# Reading a nanobody interface, swap by swap

The starting design is a nanobody that sits against the loops and strands of a TfoX N-terminal domain-containing protein from Nitrososphaerota. All structures and outcomes here are predictions from a structural model, plausible but not verified by measurement.

Target sequence: MPNYHSLKNKVAEIPKVTTKPMFGYQCYSISGKFFVGFSNKNDWQVIIRLPKEEQQIAIKTNGIKPFSHGAKMGWIEVNSTLVTNNSALKWVKKGHEYAKSLAKQ

Starting nanobody: QVQLQESGGGLVQPGGSLRLSCIASGRTSSRYSYGWFRQVPGKERTFVSGIPGEGDGTYYVNSVKGRFTISRDRAKNTVYLQMNSLKPEDTAVYYCAAANFEKEEEYWGQGTQVTVSS

Structure prediction before any mutation:
């Protein structure tokens, strides 16, 4: 089974990132805004908050779909058996930058 | 504030069925997603099933797929978990949860005991 520990560890190393559980995900925040969450309950192990325009691009990828509990807010979910850790990290970085921009508002 | 009240738990034989209810009250909105979690003594609370506040799409942990069905009555602000083909390993306290990912808010009910035993 694909392993998201490497990706989670990279997120945890980001300065000033905090974490708490929410709705079955271990979520990470920057400046008070969630941007990524991890779960080991099934193959859809990563959720990422993106700008809506980036969400629409991301969901064209096999293994990425809107996260129905946050789809209107730009959340996606990522299948860890179909999407590599490096590809997922690209989207996580975009989510991190987006969350920082939301905090400035 | 959102308050959640579960009901419908009980003692049932293997192969039996139960229907749990979760009534939501207070400052609810269409943005809240709802879910069922369960906890066995000495272990962490784990996800069972979820339903979004808006849109479609239901979520299940693999061990309950095909046996449990989550649904919602928006007029009654009530979320249901239909549990069929119950097994002893389904024995747990079941909790209803409400979550708003935008506001980072999460609320829990008091729990309802489900015991599957012959």
């Amino acid at each position: 089974m694909p392993n998201y520990h490497s990706l989670k560890n990279k997120v945890a190393e980001i300065p000033k990132v905090t974490t708490k559980p929410m709705f079955g995900y271990q979520c990470y925040s920057i400046s008070g805004k969630f941007f990524v969450g991890f779960s080991n309950k099934n193959d859809w192990q990563v959720i990422i908050r993106l700008p809506k325009e980036e969400q629409q691009i991301a969901i064209k990828t096999n293994g990425i779909k809107p996260f129905s509990h946050g789809a209107k807010m730009g959340w996606i979910e990522v299948n860890s058996t179909l999407v590599t850790n490096n590809s997922a990290l690209k989207w996580v970085k975009k989510g991190h930058e987006y969350a920082k921009s939301l905090a400035k508002q | 504030q959102v308050q959640l009240q579960e009901s419908g738990g009980g003692l049932v034989q293997p192969g039996g069925s139960l229907r749990l209810s979760c009534i939501a009250s207070g400052r609810t909105s269409s943005r809240y997603s709802y879910g069922w979690f369960r906890q066995v003594p000495g272990k962490e609370r784990t996800f069972v099933s979820g339903i979004p506040g808006e849109g479609d799409g239901t979520y299940y942990v693999n061990s309950v797929k095909g046996r449990f069905t989550i649904s919602r009555d928006r007029a009654k602000n009530t979320v249901y978990l239909q549990m069929n083909s119950l097994k002893p390993e389904d024995t747990a306290v079941y909790y209803c949860a409400a979550a708003n990912f935008e506001k980072e808010e999460e609320y829990w009910g008091q729990g309802t005991q489900v015991t599957v035993s012959s």

Numbering runs sequentially along each chain, without an antibody scheme. In the binder's CDR3, F101 nestles among target M22, F23, F67, H69 and W75, while binder S33, F37 and A99 gather around target F23. From CDR2, Y59 and P52 meet the loop carrying target H69.

## Step 1: E104F

Binder E104 rests against target F34 and hydrogen-bonds to its backbone. With E104F installed, the binder is predicted to be about equivalent, so the starting design remains the current lead.

The new ring contacts target K20, M22, C27, F34 and W75, and a backbone hydrogen bond to K20 replaces the bond to F34. Added packing may simply offset the lost polar interaction.

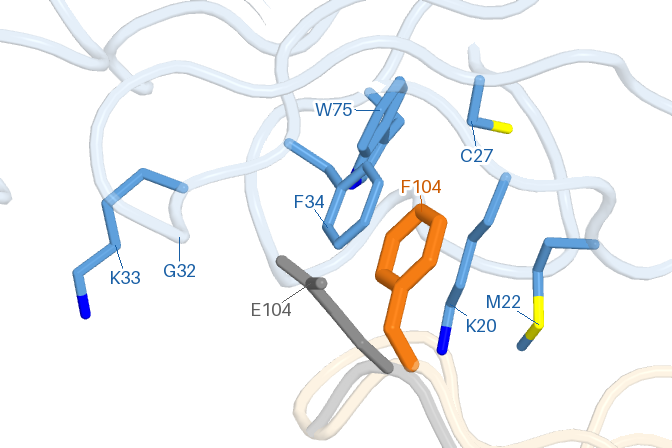
E104F, with the old side chain gray, the new one orange, and target residues including K20, F34 and W75 blue. The close-ups each come from a single predicted structure, whose polar contacts are dashed; the text counts only contacts that most of the models share.

## Step 2: N100D, F101W and E104D

Binder N100 grazes target M22, F101 occupies the largely aromatic pocket, and E104 holds target F34. These swaps leave predicted binding about where it was and are not kept.

W101 adds target I47 and G70, and D104 forms a salt bridge with target R49. Small losses at binder F37 and Y59 may cancel those gains.

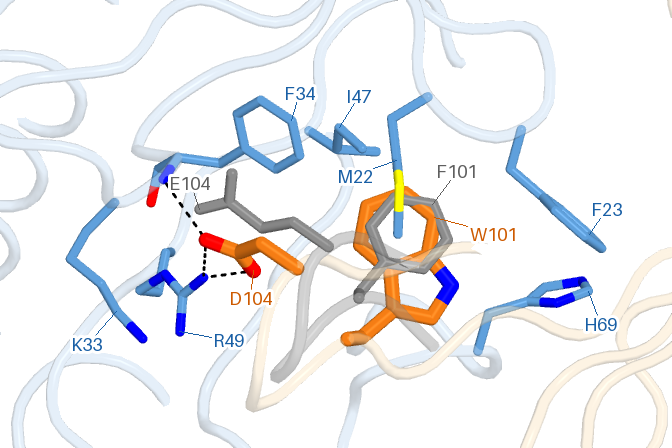
F101W and E104D with target F23, F34, I47 and R49.

## Step 3: F101L, E104V and E105D

Binder F101 and E104 engage the pocket and target F34, while E105 only brushes target M22. Predicted binding falls sharply, and the swaps are dropped.

No reliable pose emerges. Losing both an aromatic ring and a hydrogen-bonding side chain could be responsible, but the effects cannot be separated.

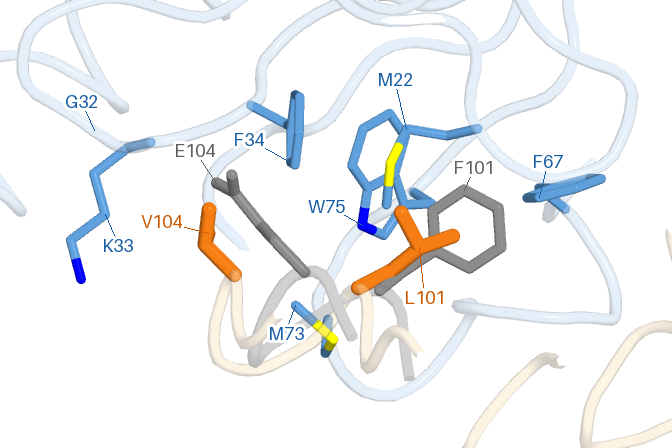
F101L and E104V with target M22, F34, F67 and W75.

## Step 4: G35R

Binder G35, in CDR1, lies just within reach of target F23. With G35R installed, the binder is predicted to be far inferior, and the current lead stands.

The model cannot place this variant with confidence. Glycine has no side chain, so there may be no room for a long, charged one.

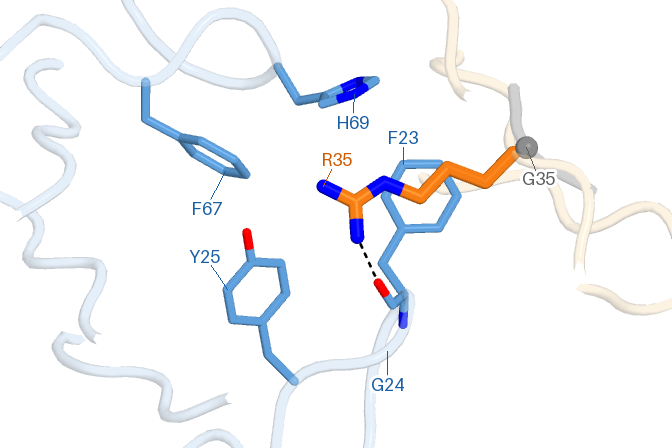
G35R with target F23, G24 and Y25.

## Step 5: E102F

Binder E102 leans on target M73. Placed in the current lead, E102F shifts predicted binding very unfavorably and is discarded.

Phenylalanine often suits a methionine neighbor, but there is no dependable pose to inspect. This spot may prefer a flexible, charged residue.

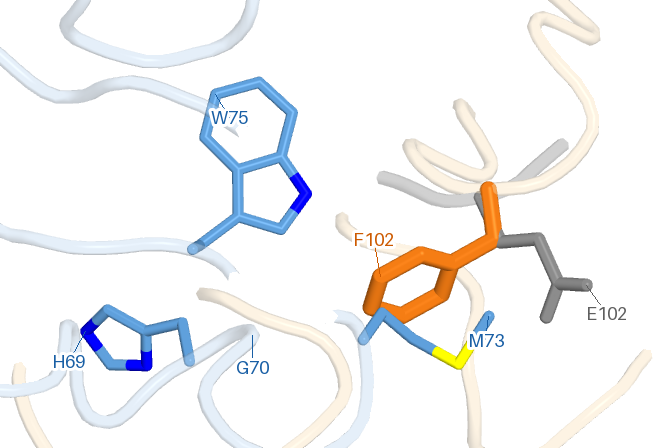
E102F with target H69, M73 and W75.

## Step 6: Y59W

Binder Y59 lies against target F67, H69 and E77 and hydrogen-bonds to S68 and E77. The predicted direction for binding is downward, so tyrosine stays.

W59 only skims target Y25, N42 and H69, and binder P52 loses target S68. The larger ring probably fits poorly and disturbs its neighbors.

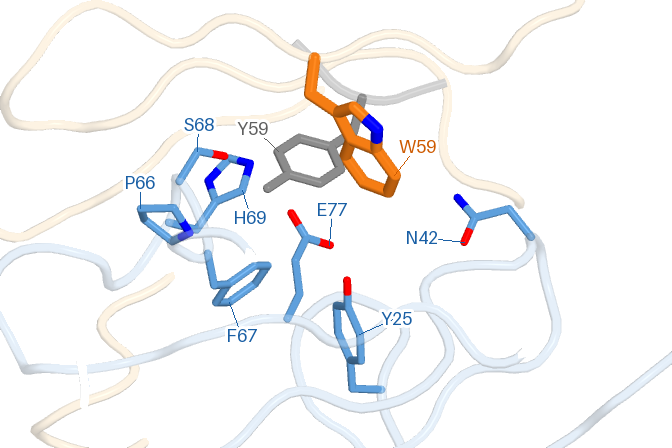
Y59W with target F67, S68, H69 and E77.

## Step 7: A99K

Binder A99 presses its methyl group against target F23. With A99K installed, the binder is expected to be much poorer, and alanine stays.

No trustworthy pose results. Lysine likely brings too much length and charge to a close, nonpolar contact.

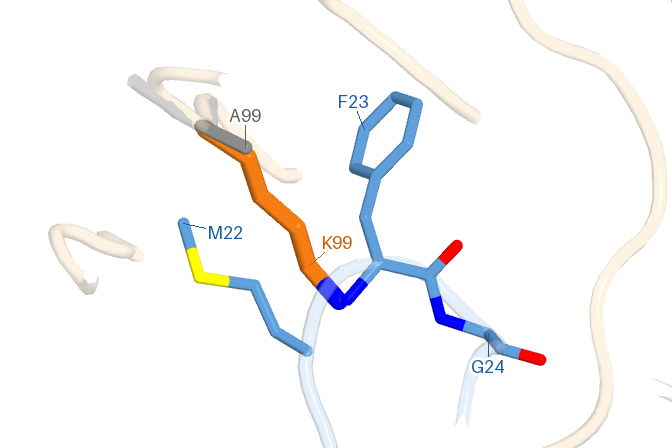
A99K laid onto the earlier design's pose, with target M22, F23 and G24.

## Step 8: Y34F, Y59H and F101V

Binder Y34 grazes target F23, Y59 bonds to target S68 and E77, and F101 sits in the pocket. Together the swaps shift predicted binding steeply downward and are set aside.

The complex is too uncertain to read. Valine may underfill the pocket, though either accompanying swap could contribute.

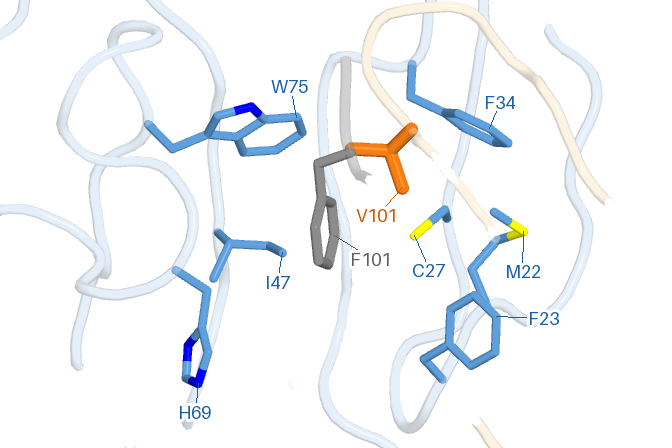
F101V with target M22, F23, I47 and W75.

## Step 9: P52K

Binder P52 rests on target S68 and H69. Predicted binding drops heavily with P52K, so proline remains.

Without a credible pose, we can only infer that a compact, rigid ring suits this loop better than a long cation does.

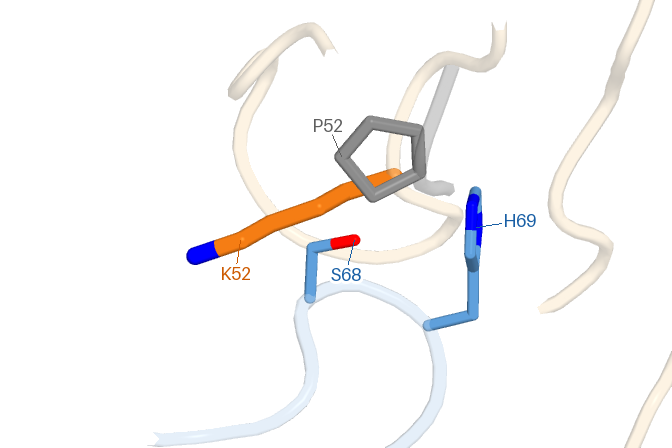
P52K with target S68 and H69.

## Step 10: S33M, E54N and A99V

Binder S33 and A99 touch target F23, S33 also hydrogen-bonds to target H69, and E54 forms a salt bridge with target K72. With these swaps installed, the binder is predicted to be far worse, and none is kept.

The model finds no convincing arrangement. Crowding around target F23 and the loss of polar partners are both plausible causes.

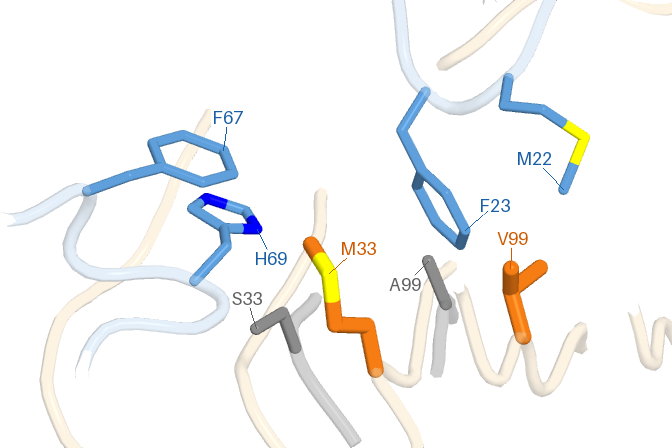
S33M and A99V with target M22, F23, F67 and H69.

## Step 11: S33F

Binder S33, touching target F23 and H69, now changes alone. S33F shifts predicted binding unfavorably and is dropped.

The ring contacts target F23, S68 and H69 but cannot make serine's hydrogen bond. Binder Y59 also loses target H69, and binder E104 loses its bond to target F34, suggesting that the bulk unsettles the wider interface.

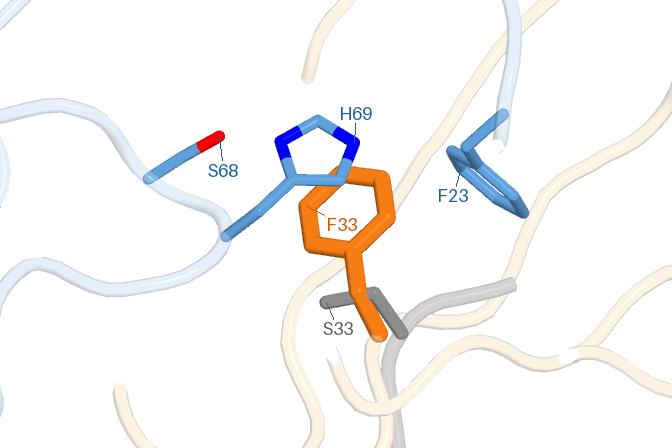
S33F with target F23, S68 and H69.

## Step 12: Y32D, F101W and E104Q

Binder Y32 has no lasting target contact, F101 occupies the pocket, and E104 bonds to target F34. The predicted direction for binding is upward, and all three swaps enter the current lead.

W101 keeps phenylalanine's partners and adds target Y25, C27 and I47. Q104 hydrogen-bonds to the backbones of target G32 and F34, and through its own backbone to target K20. A fuller pocket and an amide that both donates and accepts hydrogen bonds may help. No single swap earns the credit, especially as F101W was also part of the neutral step 2.

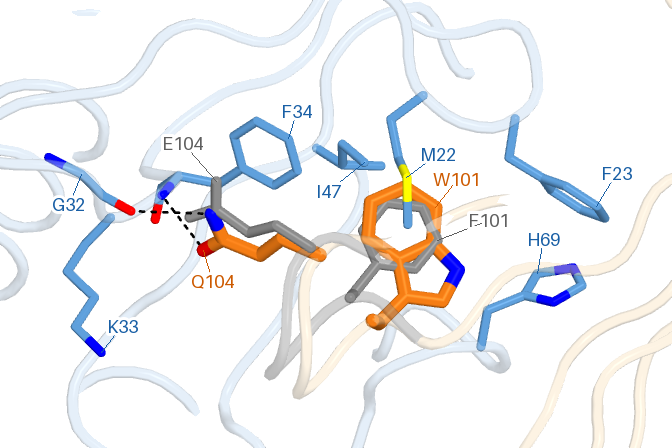
F101W and E104Q with target M22, G32, F34 and I47.

## Step 13: R31L

Binder R31, in CDR1, makes no persistent contact with the target. With R31L installed, the binder is predicted to be superior and becomes the current lead.

L31 makes no steady contact either. Elsewhere, binder E102 trades target M73 for salt bridges with target K33 and R49, while W101 loses target H69 and Q104 loses target K33. The effect seems indirect, and the contacts do not show how leucine causes it.

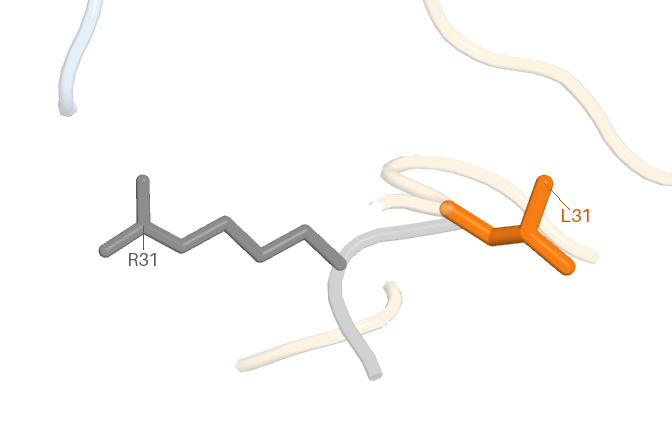
R31L, with no target residue near enough to draw.

## Step 14: P52Q, Q104V and E105V

Binder P52 touches target S68 and H69, Q104 bonds to target K20 and G32, and E105 brushes target M22. The swaps shift predicted binding very unfavorably and are rejected.

No pose is secure enough to interpret. Losing proline's rigidity or glutamine's amide could matter, but neither is isolated here.

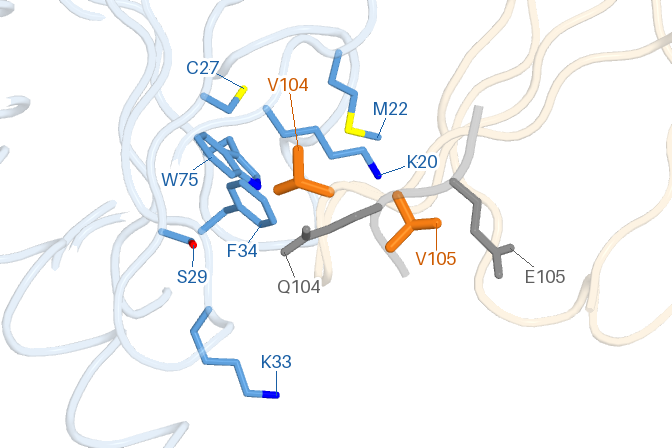
Q104V and E105V with target K20, M22, K33 and F34.

## Step 15: W101L

Binder W101 contacts target M22, F23, Y25, C27, I47, F67 and M73. Predicted binding falls a long way with W101L, so tryptophan stays.

Leucine retains only target M73, although binder A97 gains target F23. The smaller side chain apparently cannot span the pocket.

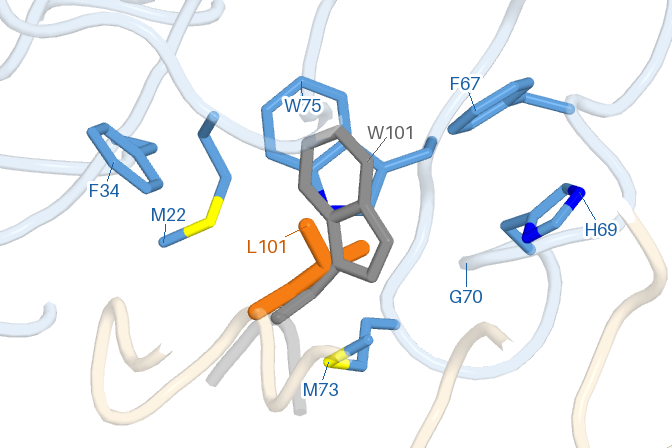
W101L with target M22, F67, M73 and W75.

## Step 16: W101F

This swap returns the same pocket residue, binder W101, to phenylalanine. With it installed, the binder is predicted to be far inferior, and the current lead is unchanged.

F101 reaches only target M22 and F23, less than it did in the starting design. Tryptophan's larger ring thus seems especially important alongside the other accepted swaps.

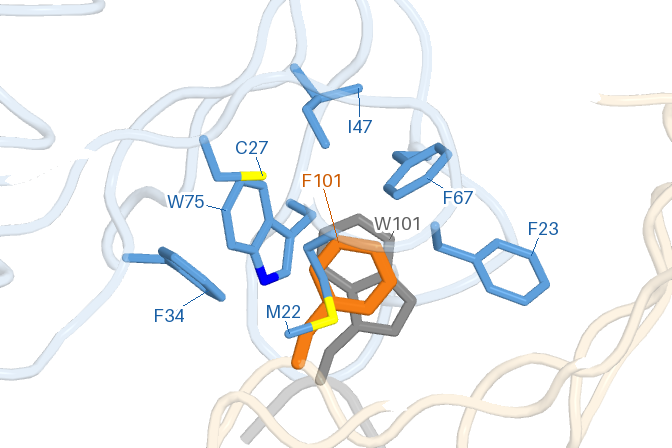
W101F with target M22, F23, C27 and I47.

## Step 17: Y59N

Binder Y59 still lies against target F67 and H69 and bonds to target S68 and E77. Placed in the current lead, Y59N shifts predicted binding favorably and is kept.

N59 only skims target Y25, K41 and H69. However, the backbone of binder Y60 now bonds to target N42, A97 reaches target F23, and W101 exchanges target F23 for W75. Tryptophan also gave up tyrosine's bonds in step 6 but fared worse, so asparagine's smaller size may be what lets its neighbors settle.

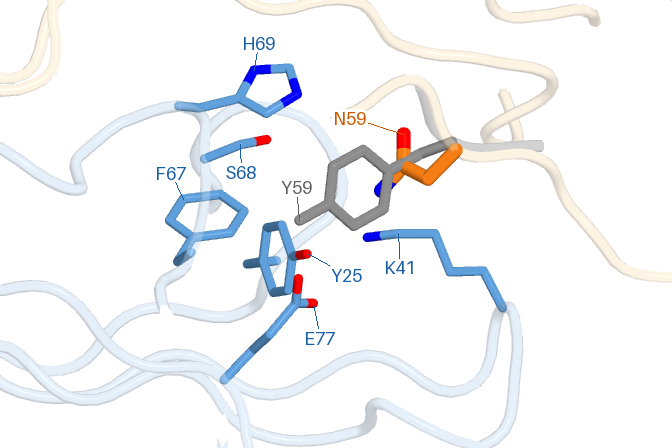
Y59N with target Y25, K41, S68, H69 and E77.

## The resulting design

The best design carries R31L, Y32D, Y59N, F101W and E104Q. It is predicted to bind far better than the start, with a confidently modelled interface.

Final sequence: QVQLQESGGGLVQPGGSLRLSCIASGRTSSLDSYGWFRQVPGKERTFVSGIPGEGDGTNYVNSVKGRFTISRDRAKNTVYLQMNSLKPEDTAVYYCAAANWEKQEEYWGQGTQVTVSS

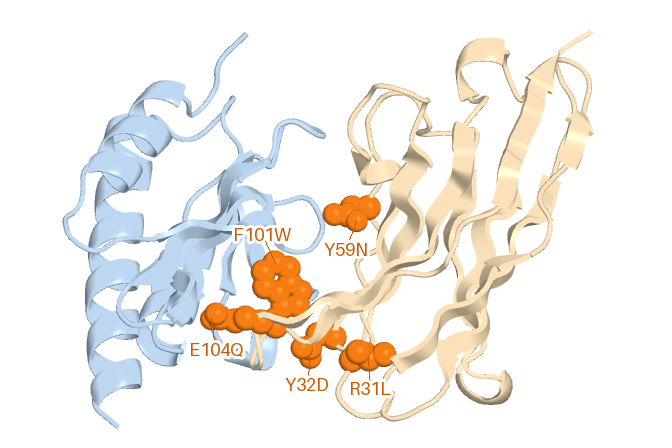
The final complex, with the target pale blue, the binder pale orange and the changed side chains as orange spheres.

## What this target wants

The predictions favor tryptophan at binder position 101, spanning the hydrophobic pocket around target M22, I47, F67 and W75. Beside it, the favored design is polar: E102 pairs with target K33 and R49, and Q104 bonds to the target backbone, although position 104 tolerates some variety.

Around target F23 and H69, the predictions favor keeping the compact binder residues S33, G35, P52 and A99. They also favor asparagine at binder position 59, with the adjoining framework meeting target K41 and N42, and leucine at 31, for unclear reasons.

They argue against long, charged side chains at binder positions 35, 52 and 99, phenylalanine at 33 or 102, tryptophan at 59, and shrinking the anchor at 101.